# Side-chain swaps in a minibinder against an Aerococcus DUF4298 protein

The binder covers a surface of helices and connecting loops on a DUF4298 domain-containing protein from Aerococcus, where aromatic side chains lie among acidic ones. The starting design, a 65-residue minibinder, meets this surface with two helices.

Target sequence: MPAIERIQEMESHLKEIQSFFEDFDQDLAKFEAIKPQLEALEAYYGSEEWFDDFDAYEAGGMPEDLTYQVLSEDGVYDCLVDKHRIALALLDLARDLLA

Starting binder sequence: GLTFREAHRLFIAVRKRQAAIIERLLAEEGSSPEGLSAIRDIAEGFQEFDDRFHPEVWAIRRAEQ

Modelled complex:
Amino acid sequence: MPAIERIQEMESHLKEIQSFFEDFDQDLAKFEAIKPQLEALEAYYGSEEWFDDFDAYEAGGMPEDLTYQVLSEDGVYDCLVDKHRIALALLDLARDLLA
Amino acid sequence: GLTFREAHRLFIAVRKRQAAIIERLLAEEGSSPEGLSAIRDIAEGFQEFDDRFHPEVWAIRRAEQ
């Protein structure tokens, strides 16, 4: 009874965890690859170019058929808030896994 | 008072200082569960501060219009 059932349950856990980690490794690689874009976006939001582009946009000189969310009050900021939330979740998970 | 541009620059400078503080804390305290817990709390406090500061920057913009 219990040894075989215990082995089967643990084998199932092992397989599920192995599959999860394979998928998670792919998502981590995607996150590493997007980090330069996050850095560029934050640098832009703090730059003189952002102000120049913002002023030009407010003056009405930009094509109406494009998207300008990066010049909005919350577009870039909300993205940086999401990054911060994700970073804290990863920190919490790392802390739990290494304890 | 501050102009929109000055307030926005100040907000960005605050964020850069917060990031530098977190980087230093991770290097000095990040190898223990207690250190990581403290860093997490500090980072959360920084985000709470930013969430209050950011709308004030844009309130200045609206007042200038």
């Amino acid at each position: 009874m219990p040894a075989i059932e215990r082995i089967q349950e643990m084998e199932s856990h092992l397989k599920e965890i192995q599959s999860f980690f394979e998928d998670f490794d792919q998502d981590l690689a995607k996150f590493e690859a997007i980090k330069p874009q996050l850095e560029a976006l934050e640098a832009y939001y703090g730059s003189e170019e952002w102000f120049d582009d913002f002023d030009a946009y407010e003056a009405g000189g930009m094509p109406e058929d494009l998207t300008y969310q990066v010049l909005s009050e919350d577009g870039v900021y909300d993205c940086l808030v999401d990054k911060h939330r994700i970073a804290l979740a990863l920190l919490d998970l790392a802390r739990d896994l290494l304890a | 008072g501050l102009t929109f541009r000055e307030a926005h620059r100040l907000f960005i400078a605050v964020r850069k200082r917060q990031a530098a503080i977190i980087e230093r804390l991770l290097a000095e305290e990040g190898s223990s569960p207690e250190g990581l817990s403290a860093i997490r709390d500090i980072a959360e406090g920084f985000q709470e501060f930013d969430d209050r500061f950011h709308p004030e920057v844009w309130a200045i913009r609206r007042a200038e219009q």

All structures and outcomes described here come from computation, and none has been checked by experiment. Each step makes a swap in the running best, which is initially the starting design.

## 1. R5K

R5, on the binder's first helix, forms salt bridges with target E48 and D55 and rests against F51. Relative to the running best, R5K seems to leave complex formation unaffected. Lysine keeps the D55 and F51 contacts, suggesting that the bridge to E48 is dispensable. R5 stays.

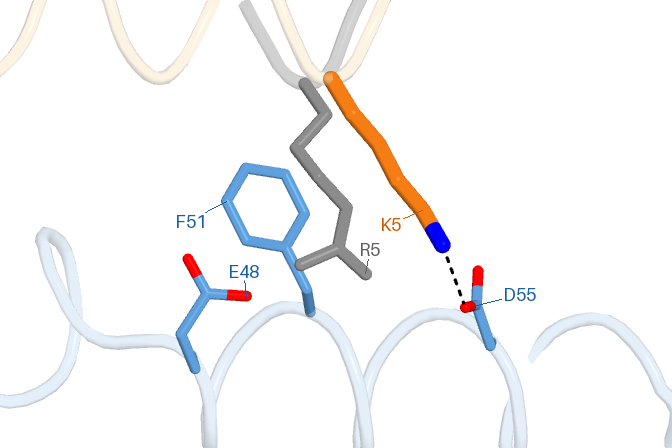
R5K near target E48, F51 and D55, with the old side chain in gray, the new one in orange and target residues in blue. Only one of the repeated predictions is pictured each time, with dashes for its possible hydrogen bonds; the text follows the consensus of the predictions, so the two can differ.

## 2. F4Y

Binder F4, also on the first helix, nestles against the target's aromatic W50, F51 and F54. The binder is altered by F4Y, and its predicted grip loosens greatly. Tyrosine touches only W50, and binder H54 loses its hydrogen bond to target Y45. The added hydroxyl probably fits poorly in this nonpolar cluster, and F4 is retained.

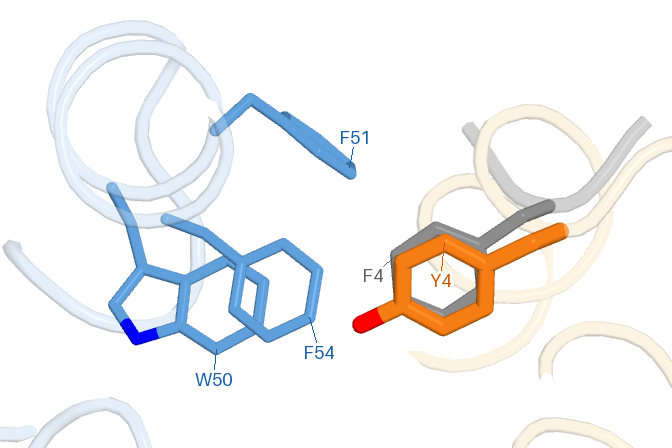
F4Y beside target W50, F51 and F54.

## 3. I12L

I12, further along the binder's first helix, lies against the target loop at Y45 and G46. The binder carrying I12L matches the running best in predicted binding. Leucine covers the same residues, so the branching of the side chain appears to matter little, despite some rearranged contacts elsewhere. The swap is not kept.

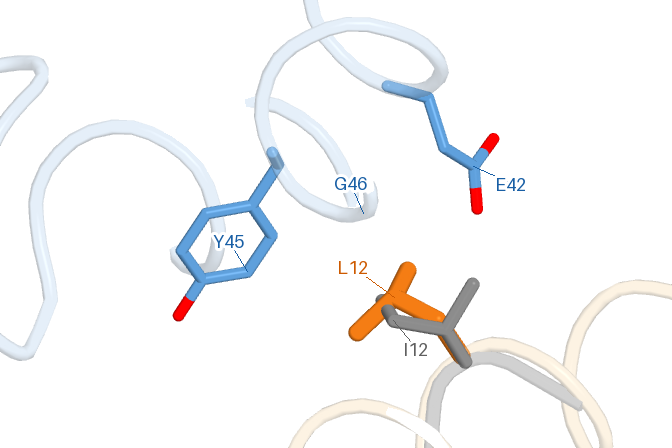
I12L with target E42, Y45 and G46.

## 4. R40N

On the binder's second helix, R40 touches target L91 and forms a salt bridge with D92. R40N seems to make complex formation neither more nor less favorable. Asparagine retains L91 but loses D92, while binder A43 gains contact with target L88. This peripheral bridge probably contributes little. R40 stays.

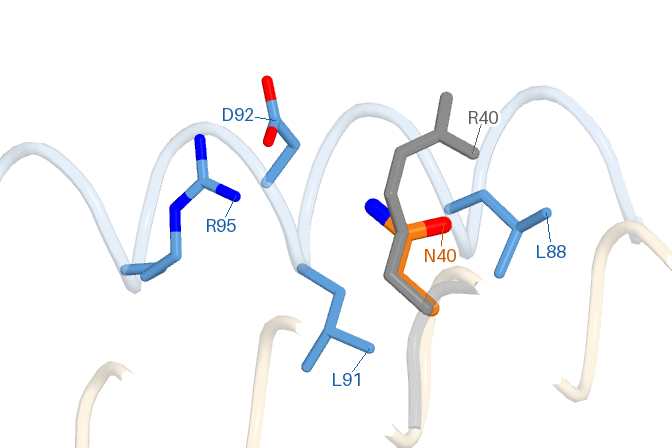
R40N near target L88, L91, D92 and R95.

## 5. I12R

I12R places a long, charged side chain where the binder's isoleucine meets target Y45 and G46. The modelled grip on the target tightens. Arginine hydrogen-bonds to the backbone of target A43 and lies along G46 and S47. Elsewhere, binder H8 reaches target G46, and binder W58 gains a hydrogen bond to Y45.

Backbone carbonyls at the end of a helix often lack partners, and arginine can plausibly satisfy them where isoleucine and leucine cannot. This design becomes the running best.

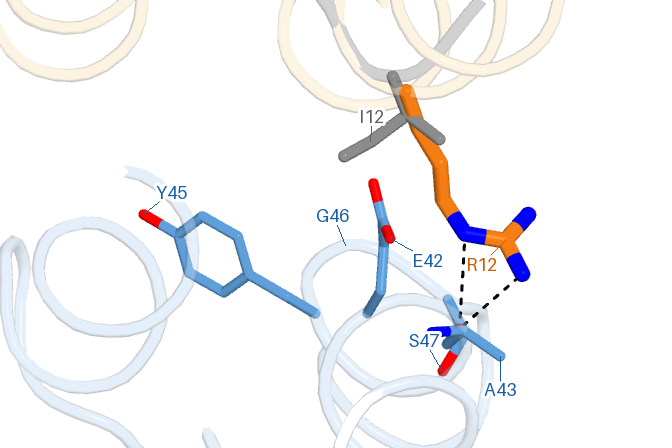
I12R with target E42, A43, Y45, G46 and S47.

## 6. H54W

H54, on the binder's second helix, sits against target Y45, E73 and Y77, hydrogen-bonding to Y45 and the E73 backbone. Carrying H54W, the binder falls far short of the running best in predicted binding. Tryptophan keeps the backbone bond and adds one to target D74, but neither it nor binder W58 now hydrogen-bonds to Y45. The larger ring likely disturbs the polar network around that tyrosine. H54 is retained.

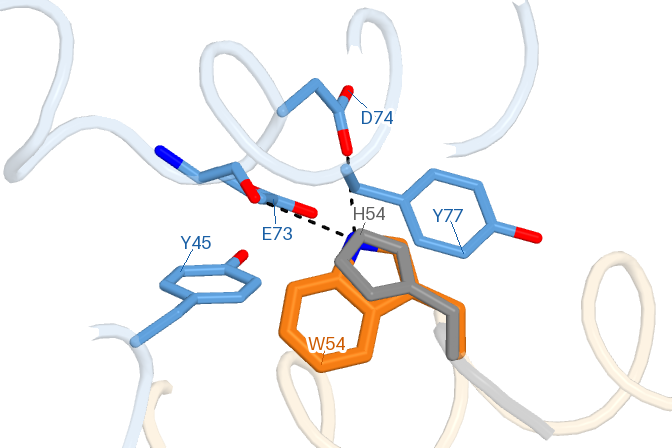
H54W among target Y45, E73, D74 and Y77.

## 7. W58R

One turn further on, binder W58 contacts target W50, F54, S72 and E73 and hydrogen-bonds to Y45. Relative to the running best, W58R seems to disfavor complex formation strongly. Arginine touches E73 and forms a salt bridge with D74 but leaves the aromatic residues, and binder H54 also loses its bond to Y45. Charge pairing apparently cannot replace a ring here, so W58 stays.

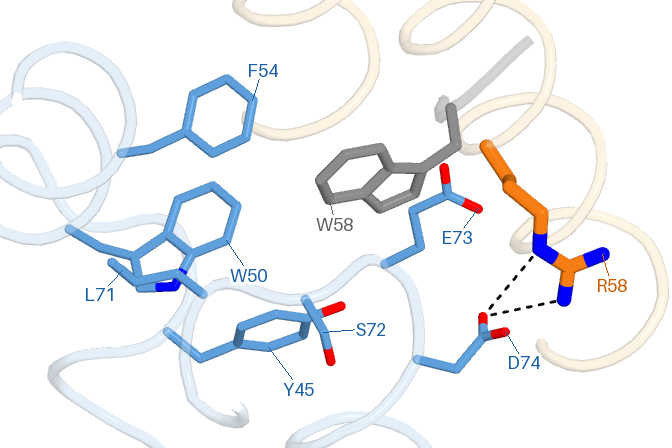
W58R with target Y45, W50, F54, S72, E73 and D74.

## 8. Q47V

Binder Q47, in the middle of the second helix, hydrogen-bonds to target Y77 and leans on H84. With Q47V, the predicted grip becomes much looser. Valine still touches H84 but cannot make the hydrogen bond. The whole binder shifts, drawing its F4 and H8 away from target W50. Glutamine may hold the helices in register, although valine's low helix propensity could also contribute. The swap is dropped.

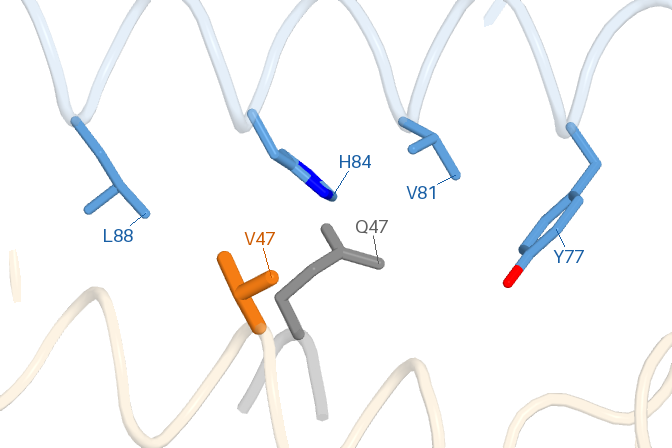
Q47V near target Y77, V81, H84 and L88.

## 9. F4Q

F4Q substitutes a flexible amide for the binder ring that meets target W50, F51 and F54. This variant underperforms the running best in modelled binding. Glutamine touches only F51, and binder H8 loses contact with W50. As with tyrosine, a polar group seems ill suited to the cluster. F4 remains.

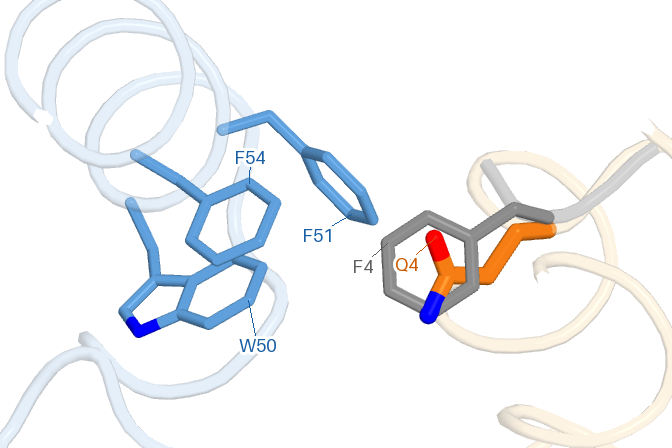
F4Q beside target W50, F51 and F54.

## 10. D51N

D51, on the binder's second helix, hydrogen-bonds to target Y77 through both backbone and side chain. D51N seems to leave complex formation as favorable as before. Asparagine preserves these bonds, which suggests that the negative charge is unnecessary. D51 stays.

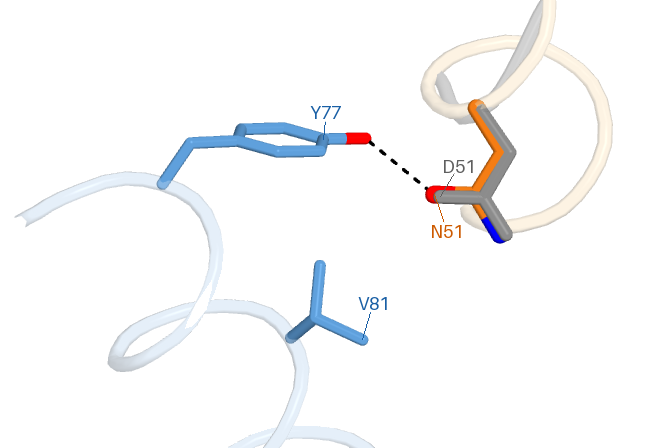
D51N with target Y77 and V81.

## 11. R61H

Near the end of the binder's second helix, R61 rests on target F54 and pairs with target E58. R61H keeps the predicted grip as it was. Histidine still covers F54 without the salt bridge, which is probably too exposed to add much. The running best is unchanged.

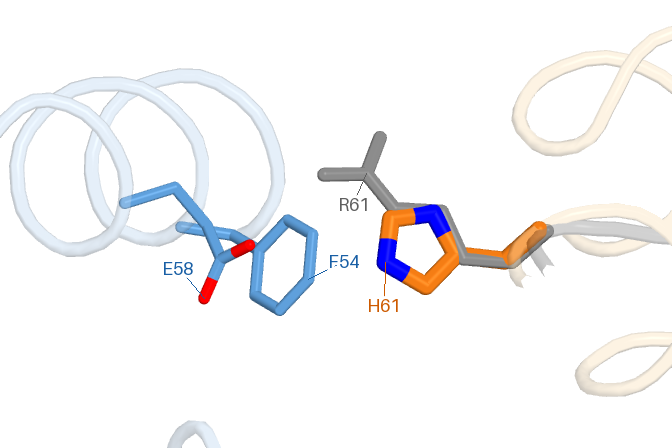
R61H near target F54 and E58.

## 12. W58Y

W58Y puts a smaller aromatic ring where the binder's tryptophan meets target Y45, W50, F54, S72 and E73. The variant equals the running best in predicted binding. Tyrosine keeps the Y45 hydrogen bond and the E73 contact but gives up the rest. Taken with W58R, this suggests that a ring able to bond to Y45 matters more than broad coverage. W58 is retained.

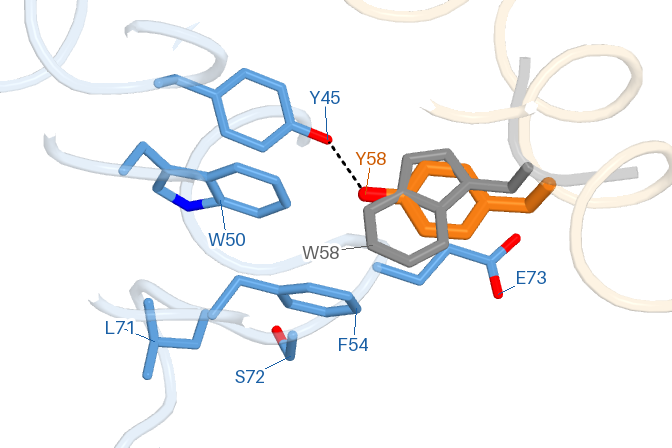
W58Y with target Y45, W50, F54, S72 and E73.

## 13. H54R

H54R introduces a long cation where the binder's histidine fits among target Y45, E73 and Y77. The swap seems to disfavor complex formation severely. No reliable bound arrangement emerges, so contacts cannot explain the result. Arginine may simply fit the site poorly despite the acidic neighbors. H54 stays.

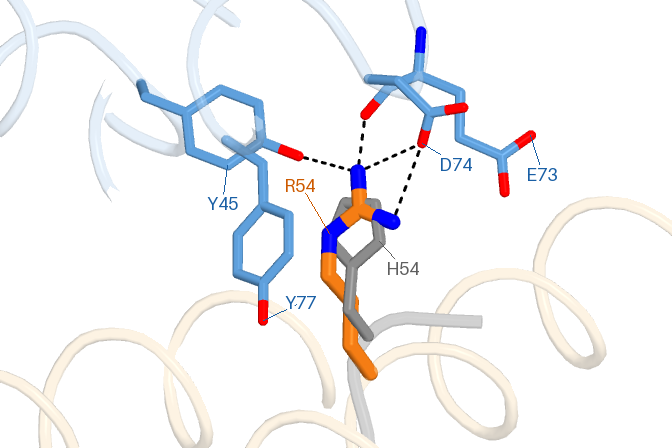
H54R and target Y45, E73, D74 and Y77.

## 14. H8F

H8, on the binder's first helix, is flanked by target Y45, G46, W50 and F51. The binder is altered by H8F, and its predicted grip tightens. Phenylalanine touches the same residues, and binder R12 gains a hydrogen bond to the backbone of target E42. A nonpolar ring probably suits this aromatic hollow better than imidazole, which is costlier to remove from water. H8F joins I12R in the running best.

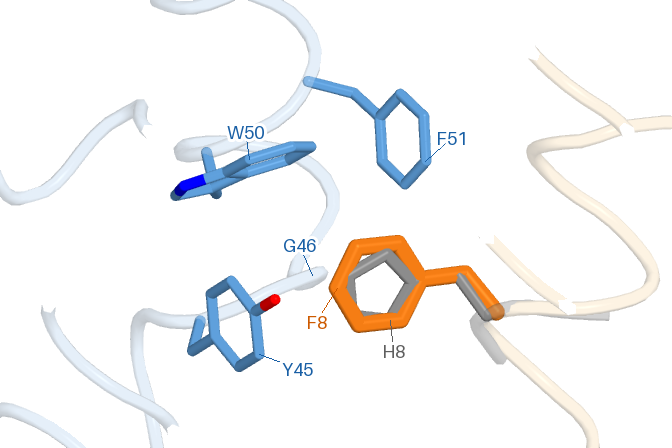
H8F among target Y45, G46, W50 and F51.

## 15. R12K

Binder R12 now hydrogen-bonds to the backbone of target E42, A43 and Y45 and lies along G46 and S47. With R12K, the binder matches the running best in computed binding. Lysine makes the same backbone bonds and touches Y45 and G46, consistent with a preference for a long, positively charged donor of either kind. R12 is kept.

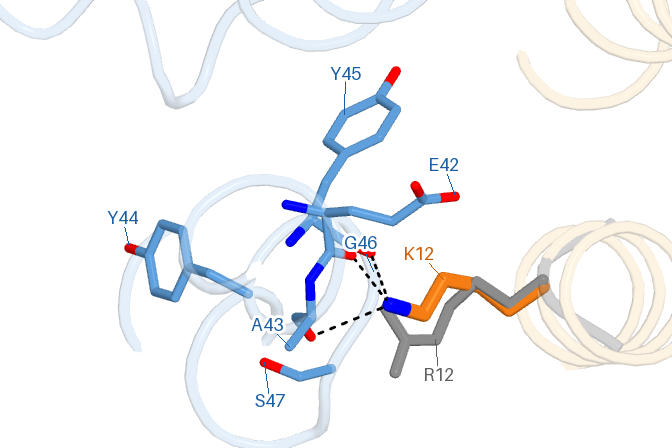
R12K with target E42, A43, Y45, G46 and S47.

## 16. F8A

F8A removes the binder ring that lies among target Y45, G46, W50 and F51. Relative to the running best, it seems to disfavor complex formation heavily. Alanine reaches only F51. The polar links from binder R12 and R15 to target E42 also disappear, as does the bond from binder H54 to Y45. The ring likely fills the hollow and steadies the surrounding contacts, and F8 stays.

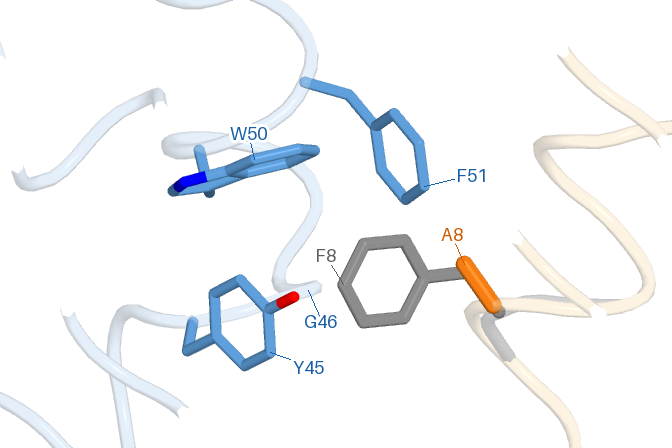
F8A among target Y45, G46, W50 and F51.

## 17. H54M

H54M replaces the binder histidine that hydrogen-bonds to target Y45 and the E73 backbone. The modelled grip loosens. Methionine lies against Y45 and Y77 but makes no hydrogen bonds. Alongside the tryptophan and arginine results, this implies that the site favors histidine's combination of compact shape and polarity. H54 is retained.

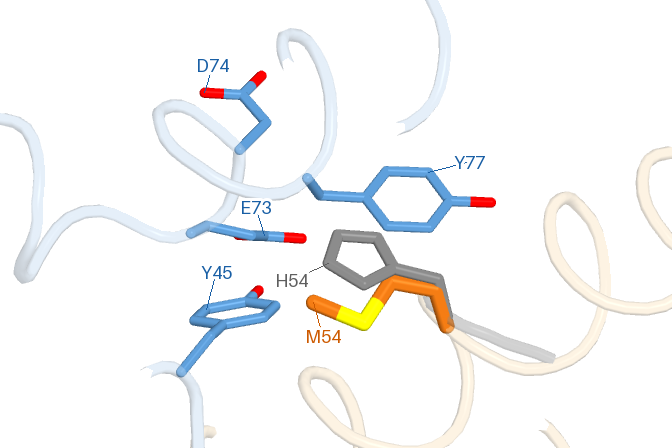
H54M with target Y45, E73, D74 and Y77.

## 18. A43S

A43 on the binder's second helix hydrogen-bonds through its backbone to target H84. The binder carrying A43S is level with the running best in predicted binding. Serine adds a side-chain hydrogen bond to H84, perhaps gaining no more than it loses by shedding water. The swap is not carried forward.

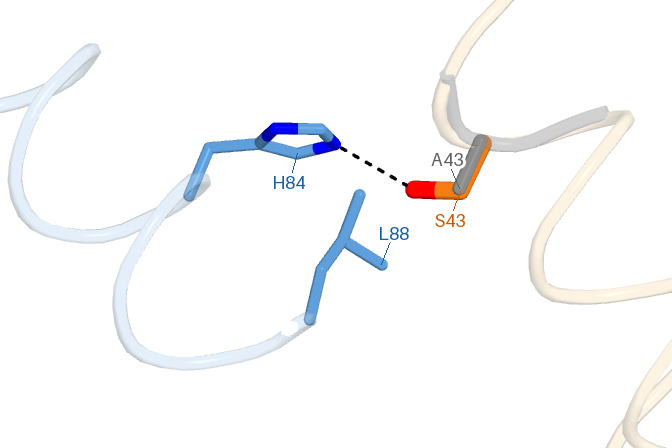
A43S near target H84 and L88.

## 19. F4Y

F4Y is now made with F8 and R12 present in the binder, where F4 still meets target W50, F51 and F54. The swap seems to disfavor complex formation, though by a smaller margin than in step 2. Tyrosine contacts only F51 this time, and binder W58 loses target S72. The hydroxyl again appears to keep the ring from settling into the cluster. F4 stays.

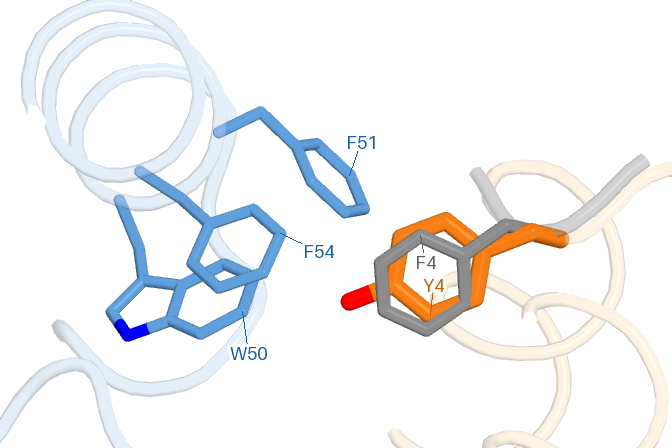
F4Y beside target W50, F51 and F54.

## The resulting design

The best design overall carries H8F+I12R. It is predicted to bind far better than the starting design, and its interface is modelled with confidence.

Final binder sequence: GLTFREAFRLFRAVRKRQAAIIERLLAEEGSSPEGLSAIRDIAEGFQEFDDRFHPEVWAIRRAEQ

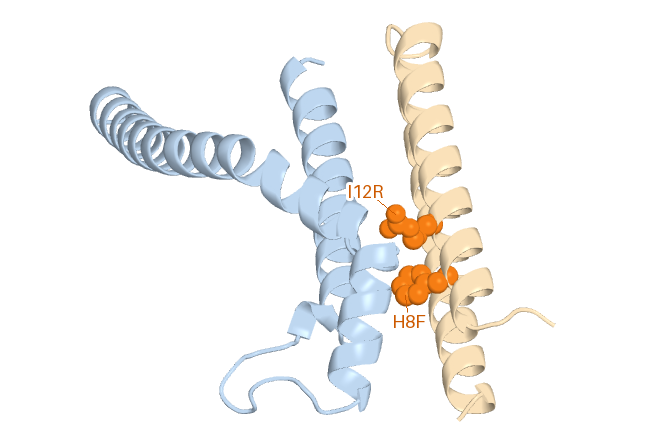
The whole final complex, with the target in pale blue, the binder in pale orange and the side chains that differ from the start as orange spheres.

## What this target wants from a binder

On the binder's first helix, the predictions favor phenylalanine at positions 4 and 8, against the aromatic patch of target Y45, W50, F51 and F54. Binder position 12 does best with arginine or lysine, which donate hydrogen bonds to the target backbone where a helix gives way to a loop.

On the binder's second helix, they favor glutamine at 47, bonded to target Y77, and histidine at 54, bonded to target Y45 and the E73 backbone. Binder position 58 accepts tryptophan or tyrosine, each an aromatic partner able to hydrogen-bond to Y45.

The models tolerate the individual loss of a salt bridge at binder positions 5, 40 and 61, as well as serine at 43 and asparagine at 51. They disfavor polar groups at binder position 4, truncation at 8, valine at 47, tryptophan, arginine or methionine at 54, and arginine at 58. Although the target surface is acidic, the predictions give priority to well-fitted rings and precisely placed hydrogen bonds over additional charge pairs.